A site built largely from β-strands asks two things of a binder: backbone groups placed to make hydrogen bonds, and side chains that suit the surrounding surface. On this target, an SH3b domain-containing protein from Eubacteriales, that surface mixes aromatic rings with both acidic and basic residues.

The target sequence: MKGYAASRYLVRTGPIDRSSEWPVTVTLGDPDSHLNVRSGPGTNYDVIGKLSDGQVVTEYLDRSIPSDWSKISF

The starting binder, a 120-residue nanobody: QVQLQESGGGLVQPGGSLRLSCTASESLANVIYMGWYRQISGKERELVARIFISNGRTDYSDSVKGRFTITRDNTKNTVYLQMNSLKRGDTAVYYCNADNLGNFLTKDIWGQGTQVTVSS

Here is the predicted structure of the unmutated complex.
Amino acid sequence: MKGYAASRYLVRTGPIDRSSEWPVTVTLGDPDSHLNVRSGPGTNYDVIGKLSDGQVVTEYLDRSIPSDWSKISF
Amino acid sequence: QVQLQESGGGLVQPGGSLRLSCTASESLANVIYMGWYRQISGKERELVARIFISNGRTDYSDSVKGRFTITRDNTKNTVYLQMNSLKRGDTAVYYCNADNLGNFLTKDIWGQGTQVTVSS
């Protein structure tokens, strides 16, 4: 399932290469917090899921969205 | 930051009743649900009851169904847990919990806990 999460909480954990997808780790520093996954790249879109601190997900290249948002699978 | 304050715990005989209260420091507008978990000594924290703020839907653990009732008073930012027909197995620390929706993060908020002891 794909959605959008704020980029500032995602840290790339794989090699930097030319692929169109790469692993990222959710980095919150707080086990009681969860990263919202939204239906679109903005806080005006519905929350459709949440990710735990330390969770690894796939981020996808998407040049059509603001750089402070990441397209991810979850 | 939303803070939760619990009250109403104590010592009661089997078959007795207690009412727990939990008050949020702020409006419940961004709270998805409020409720209680409990931790029986030596066990993991488990859901007891929760109420969804938007629609009033409730969830209960099977072990408390029919005995416990969760309600809310939106004018006081407060939820109540009415605990009837208490058993020795209900002895635990009861923690108020809320799931607070933010712009980027959703945060689980916990109270400090209140002891409920069922003993003759």

Every structure and binding outcome here was predicted, and none was measured. Residues are numbered sequentially along each chain, without an antibody numbering scheme.

The starting nanobody engaged the site through its CDR3 loop. Its Phe104, Thr106 and Asp108 paired backbone to backbone with the target's Asn36, His34 and Asp32, much like an extra strand. Each variant was built from and compared with the current lead, initially this design.

The short version for L101R+G102I: much worse predicted binding. Binder Leu101 had only grazed the target's Asn36 and Val47, while Gly102 made a backbone hydrogen bond to Asn36. The variant could not be placed reliably on the target. A branched isoleucine may not fit where glycine did, though the new arginine could also have been responsible.

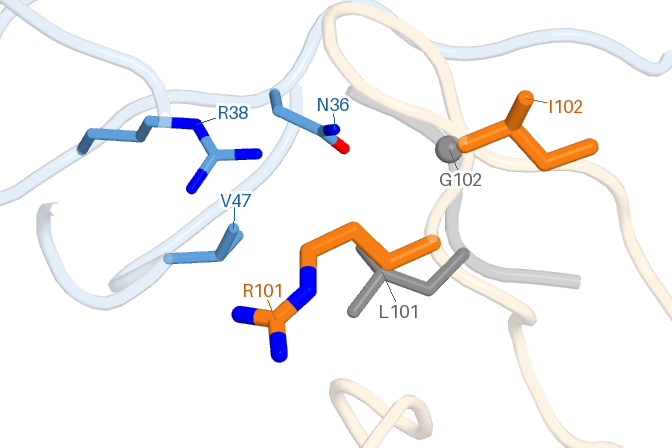
L101R+G102I beside target Asn36, Arg38 and Val47, with old side chains gray, new ones orange and target residues blue. Here and below, any dashes link polar atoms that lie close in one sampled model; the text follows the consensus of the predictions, so the two can differ.

I'd call T106R+K107D a heavy loser for predicted binding. Binder Thr106 had hydrogen-bonded to the target's His34 and Asn36, and Lys107 had formed a salt bridge with target Asp30. No convincing complex emerged. Putting an acid opposite Asp30 probably introduced repulsion, and a long arginine is a poor mimic of compact threonine.

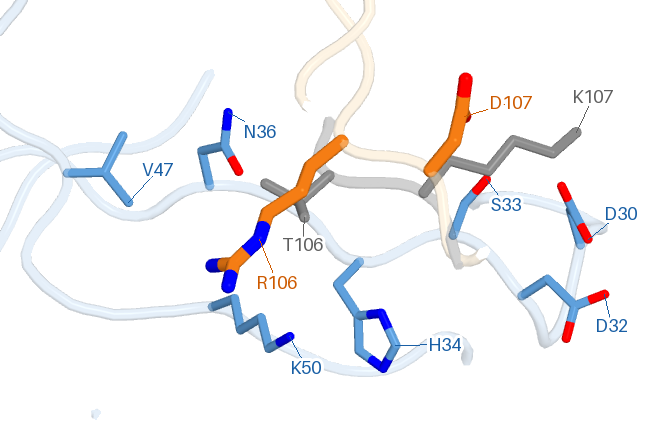
T106R+K107D overlaid on the earlier pose, near target Asp30, His34 and Asn36.

In terms of predicted binding, G102N+F104Y was a step backward from the current lead. Binder Phe104 had nestled among the target's Ala6, Tyr9, Thr43 and Trp69. Tyrosine kept the ring and added a hydroxyl, while asparagine added bulk where Gly102 met target Asn36. The variant's position was uncertain, so its contacts could not say which change mattered.

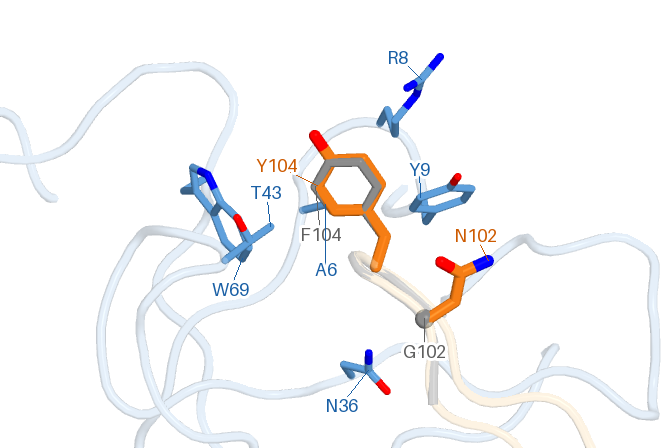
G102N+F104Y with target Ala6, Tyr9, Asn36, Thr43 and Trp69.

With L101P+K107T in place, the binder was predicted to fall far short of the current lead, and it found no dependable pose. Threonine cannot reproduce the salt bridge from Lys107 to target Asp30. Although binder Leu101 made little contact, proline there could have bent the loop out of register.

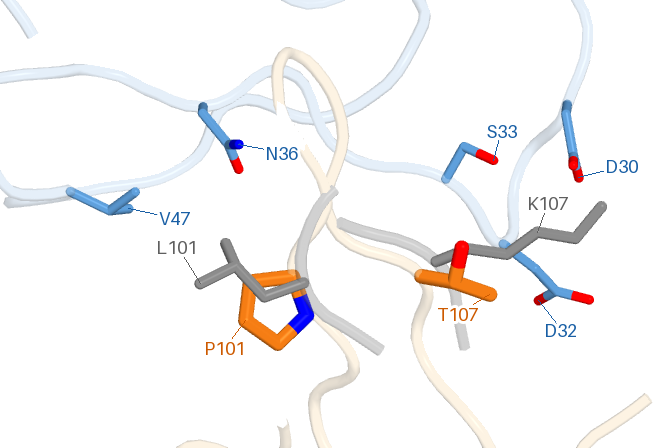
L101P+K107T with target Asp30, Asn36 and Val47.

N103E+T106R, when placed in the current lead, shifted predicted binding sharply for the worse. Binder Asn103 had rested against target Thr43, its backbone bonded to target Arg38. The new contacts could not be trusted, but arginine at 106 had now appeared in two large losses, suggesting that the space beside target Asn36 suits a small polar residue.

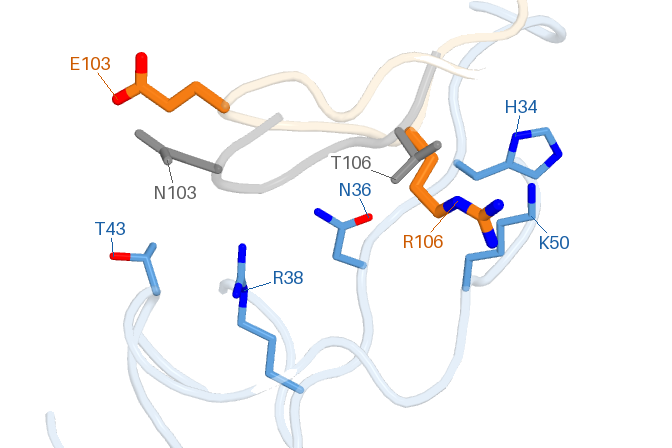
N103E+T106R overlaid on the earlier pose, near target His34, Asn36, Arg38 and Thr43.

With L105D+D108S, predicted affinity fell steeply. Binder Leu105 had lain against the target's Tyr9 and Leu35, and Asp108 against its Asp32. The variant had no well-defined binding mode. Burying a carboxylate on a nonpolar patch is costly, which makes L105D a plausible culprit, although the serine was not tested separately.

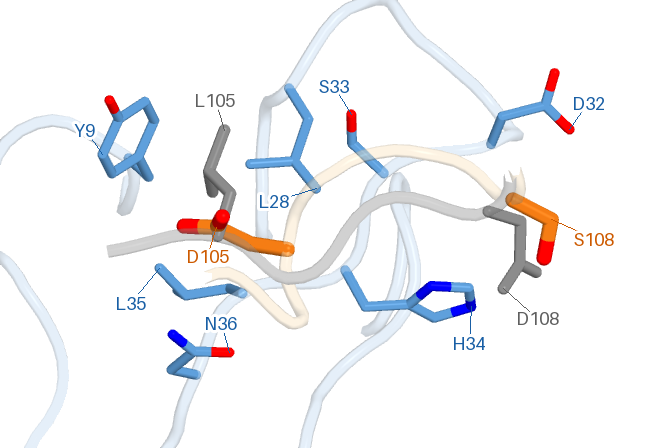
L105D+D108S overlaid on the earlier pose, near target Tyr9, Asp32 and Leu35.

The short version for N103D+L105V: about the same predicted binding. Binder Asp103 kept the backbone bond to target Arg38 and the contact with Thr43. Val105 still touched target Tyr9 but traded Leu35 for Ser33, and binder Thr106 picked up contact with target Lys50. A smaller hydrophobic side chain seemed acceptable at 105, but the starting design remained the lead.

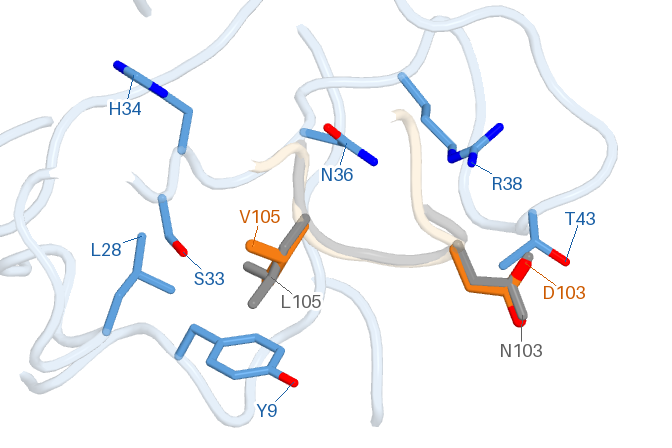
N103D+L105V with target Tyr9, Ser33, Arg38 and Thr43.

I'd call N103K+F104Y a winner for predicted binding, and it became the current lead. Binder Lys103 retained the contacts with target Arg38 and Thr43 and added a backbone hydrogen bond to Asn36. Tyr104 occupied the same aromatic pocket as phenylalanine. Elsewhere, binder Thr106 met target Lys50, and Trp110 in the nanobody framework hydrogen-bonded to target Asp32.

The gains suggest a better-seated loop, though neither replacement can take sole credit. Since tyrosine was accommodated here, G102N became the likelier cause of the earlier G102N+F104Y loss.

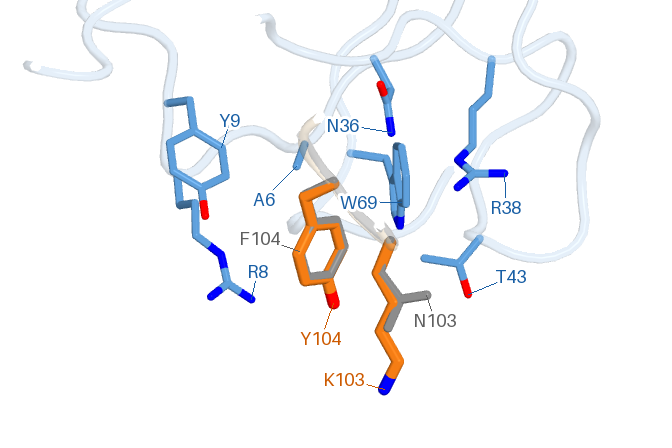
N103K+F104Y with target Tyr9, Asn36, Arg38, Thr43 and Trp69.

In terms of predicted binding, L105H+K107Y was a long step backward. In the current lead, Leu105 touched the target's Tyr9, Leu28 and Leu35, and Lys107 still paired with target Asp30. The variant could not be confidently positioned, perhaps because it brought a polar ring to a greasy patch while also removing the positive charge.

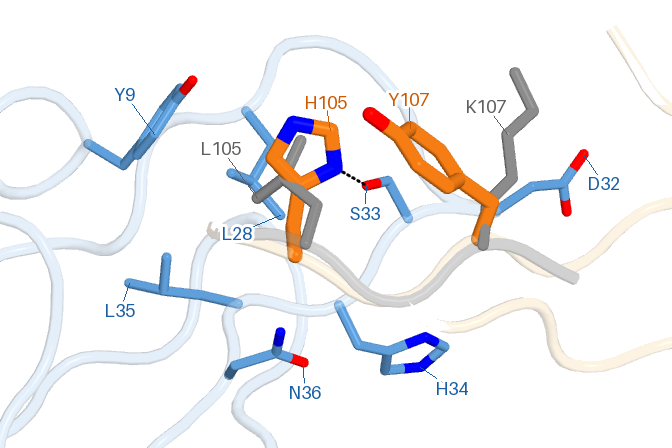
L105H+K107Y with target Tyr9, Leu28, Asp32 and Leu35.

With L105Y+K107N in place, the modelled binder underperformed the current lead by a wide margin. No reliable arrangement was found. Tyrosine may have been too large for the space that Leu105 filled beside target Tyr9, and short, neutral asparagine could not supply a salt bridge to target Asp30.

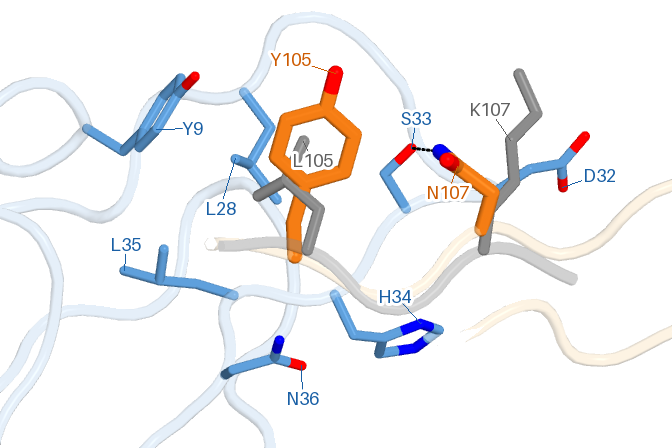
L105Y+K107N with target Tyr9, Leu28, Ser33 and Leu35.

L105W+K107N, introduced into the current lead, moved predicted binding strongly in the unfavorable direction, again leaving the pose unresolved. Tryptophan offered plenty of nonpolar surface in place of Leu105, but either it fitted poorly or it could not make up for losing Lys107. Because every ring tried at 105 came with a replacement at 107, those explanations cannot be separated.

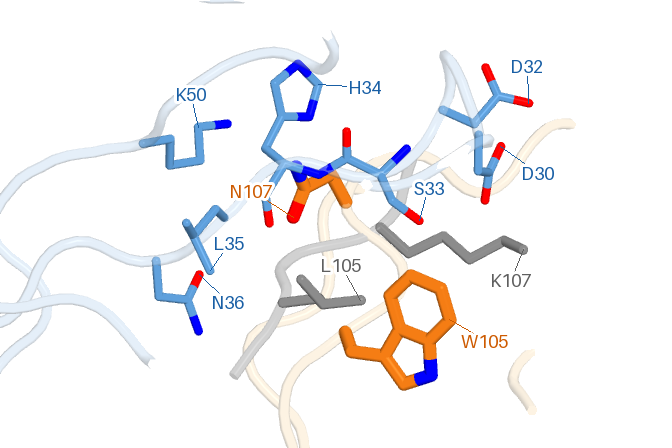
L105W+K107N overlaid on the earlier pose, near target Asp30, Ser33 and Leu35.

With G102R+Y104I, computed affinity dropped a long way, and there was no trustworthy complex to inspect. Isoleucine lacks the flat ring that Tyr104 had set against the target's Tyr9 and Trp69. Arginine, meanwhile, may have crowded the close approach of binder position 102 to target Asn36.

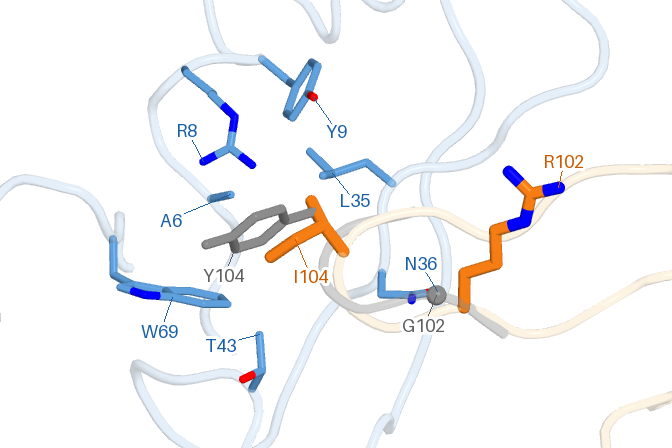
G102R+Y104I with target Ala6, Tyr9, Asn36 and Trp69.

The short version for L101M+K107L: far weaker predicted binding. The variant's placement was unclear, but the chemistry was suggestive. Methionine is a mild substitute for Leu101, which only brushed the target, whereas leucine at 107 removes the charge facing target Asp30. Losing that salt bridge was the more likely cause.

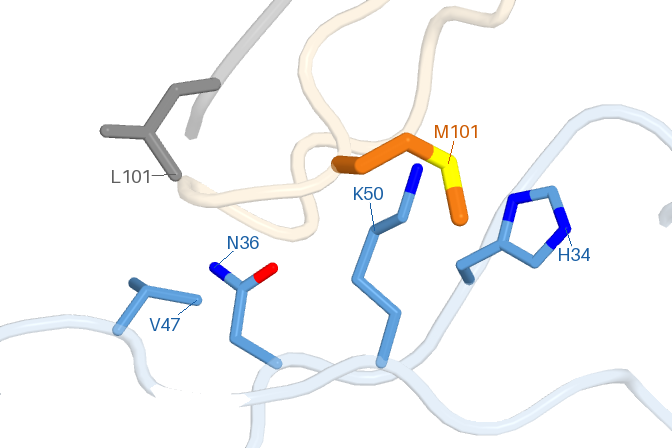
L101M overlaid on the earlier pose, near target Asn36 and Val47.

I'd call D99L+L105V a predicted winner, and both replacements were carried forward. Binder Asp99 gave up a salt bridge with target Lys50, which Leu99 only skimmed. Val105 touched the target's Tyr9 and Ser33, letting go of Leu28 and Leu35, and binder Asp108 gained a hydrogen bond to target His34.

These contacts do not fully explain the gain, and valine had earlier been part of a neutral pair. The loop may have settled more comfortably along the target strand. Evidently the Lys50 salt bridge was dispensable in this setting.

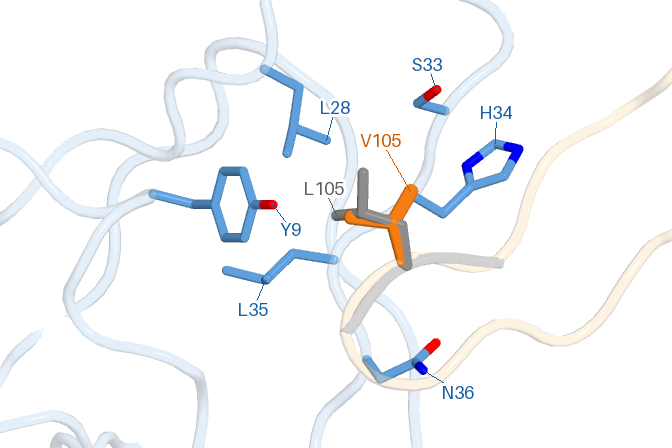
L105V with target Tyr9, Leu28, Ser33 and Leu35.

In terms of predicted binding, Y33N+K103P improved on the current lead and took its place. Binder position 33, in CDR1, made no persistent target contact before or after. Pro103 kept the backbone bonds to the target's Asn36 and Arg38 and sat against Thr43, a contact Lys103 no longer made in the preceding lead. Binder Tyr104 gained another backbone hydrogen bond to target Asn36. Proline restricts backbone rotation and may have held the loop in a suitable shape, though an indirect contribution from Y33N remains possible.

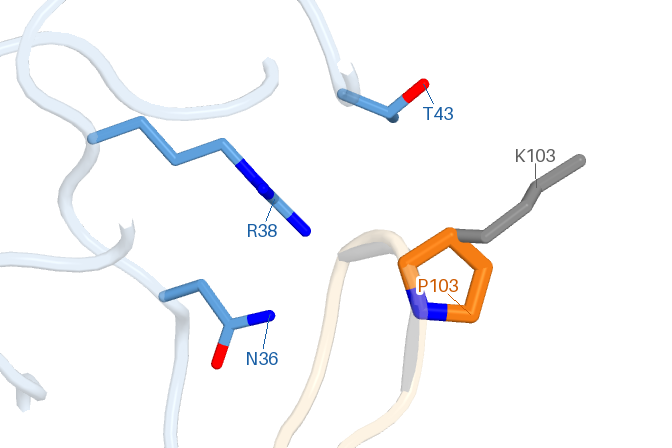
K103P with target Asn36, Arg38 and Thr43.

With G102S+P103R in place, the binder was expected to underperform the current lead. Both positions kept their contacts, and the losses appeared further along the loop. Binder Tyr104 lost its contact with target Arg8 and its added bond to Asn36, while Thr106 parted from target Lys50. Replacing the glycine and proline pair probably altered the loop's shape enough to displace its neighbors.

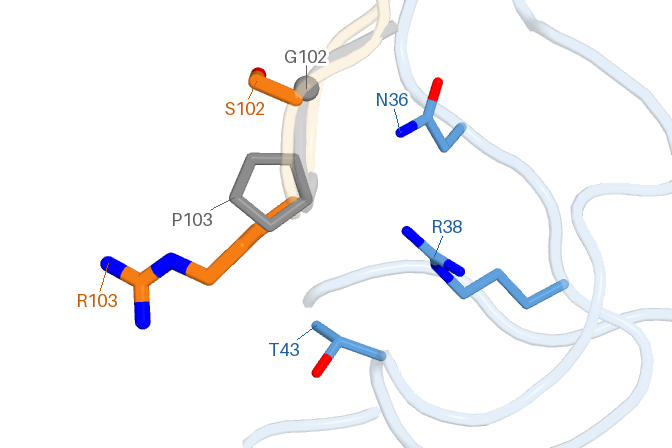
G102S+P103R with target Asn36, Arg38 and Thr43.

L99I+D108N, when placed in the current lead, made predicted binding much worse. Ile99 lost the faint contacts that leucine had made with the target's His34 and Lys50. Asn108 kept the backbone pairing with target Asp32 but lost the hydrogen bond to His34. In addition, binder Val105 left target Ser33, and the salt bridge from Lys107 to target Asp30 disappeared. The carboxylate at 108 may help align this end of the loop, although branching at 99 could also have disturbed it.

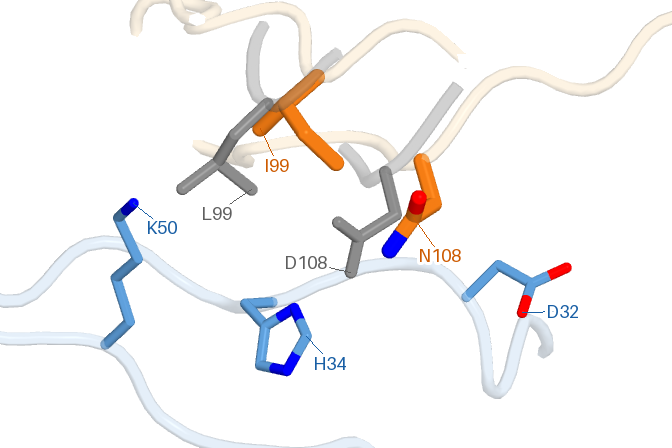
L99I+D108N with target Asp32, His34 and Lys50.

The best design overall carried Y33N+D99L+N103P+F104Y+L105V relative to the start. Its predicted binding was far better than the starting nanobody's, with moderate confidence in the modelled interface.

Its sequence: QVQLQESGGGLVQPGGSLRLSCTASESLANVINMGWYRQISGKERELVARIFISNGRTDYSDSVKGRFTITRDNTKNTVYLQMNSLKRGDTAVYYCNALNLGPYVTKDIWGQGTQVTVSS

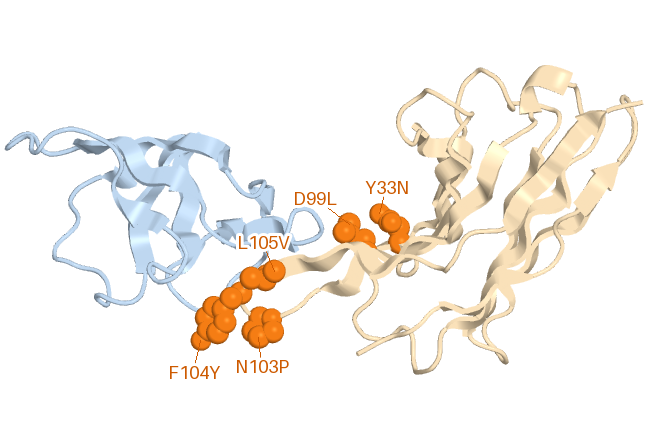
The whole final complex, with the target pale blue, the binder pale orange and side chains that differ from the start as orange spheres.

For this target, the predictions favor a CDR3 whose backbone at 104, 106 and 108 pairs with the target's Asn36, His34 and Asp32. Leading into that stretch, they favor glycine at 102 and proline at 103, although 103 accepted several side chains. Binder position 104 appears to want an aromatic ring against target Tyr9 and Trp69, and 105 a modest aliphatic residue such as valine or leucine. The favored polar contacts join binder Thr106 to target Asn36, Lys107 to Asp30, Asp108 to His34 and framework Trp110 to Asp32. A salt bridge from binder position 99 seems optional.

The predictions disfavored variants that enlarged Gly102, removed the ring at 104, put a charge or a ring at 105, placed arginine at 106, or removed the charge at 107 or 108. All the replacements came in pairs, so these preferences are inferences, best supported at Gly102 and Lys107, where several different substitutes each accompanied a loss in predicted binding.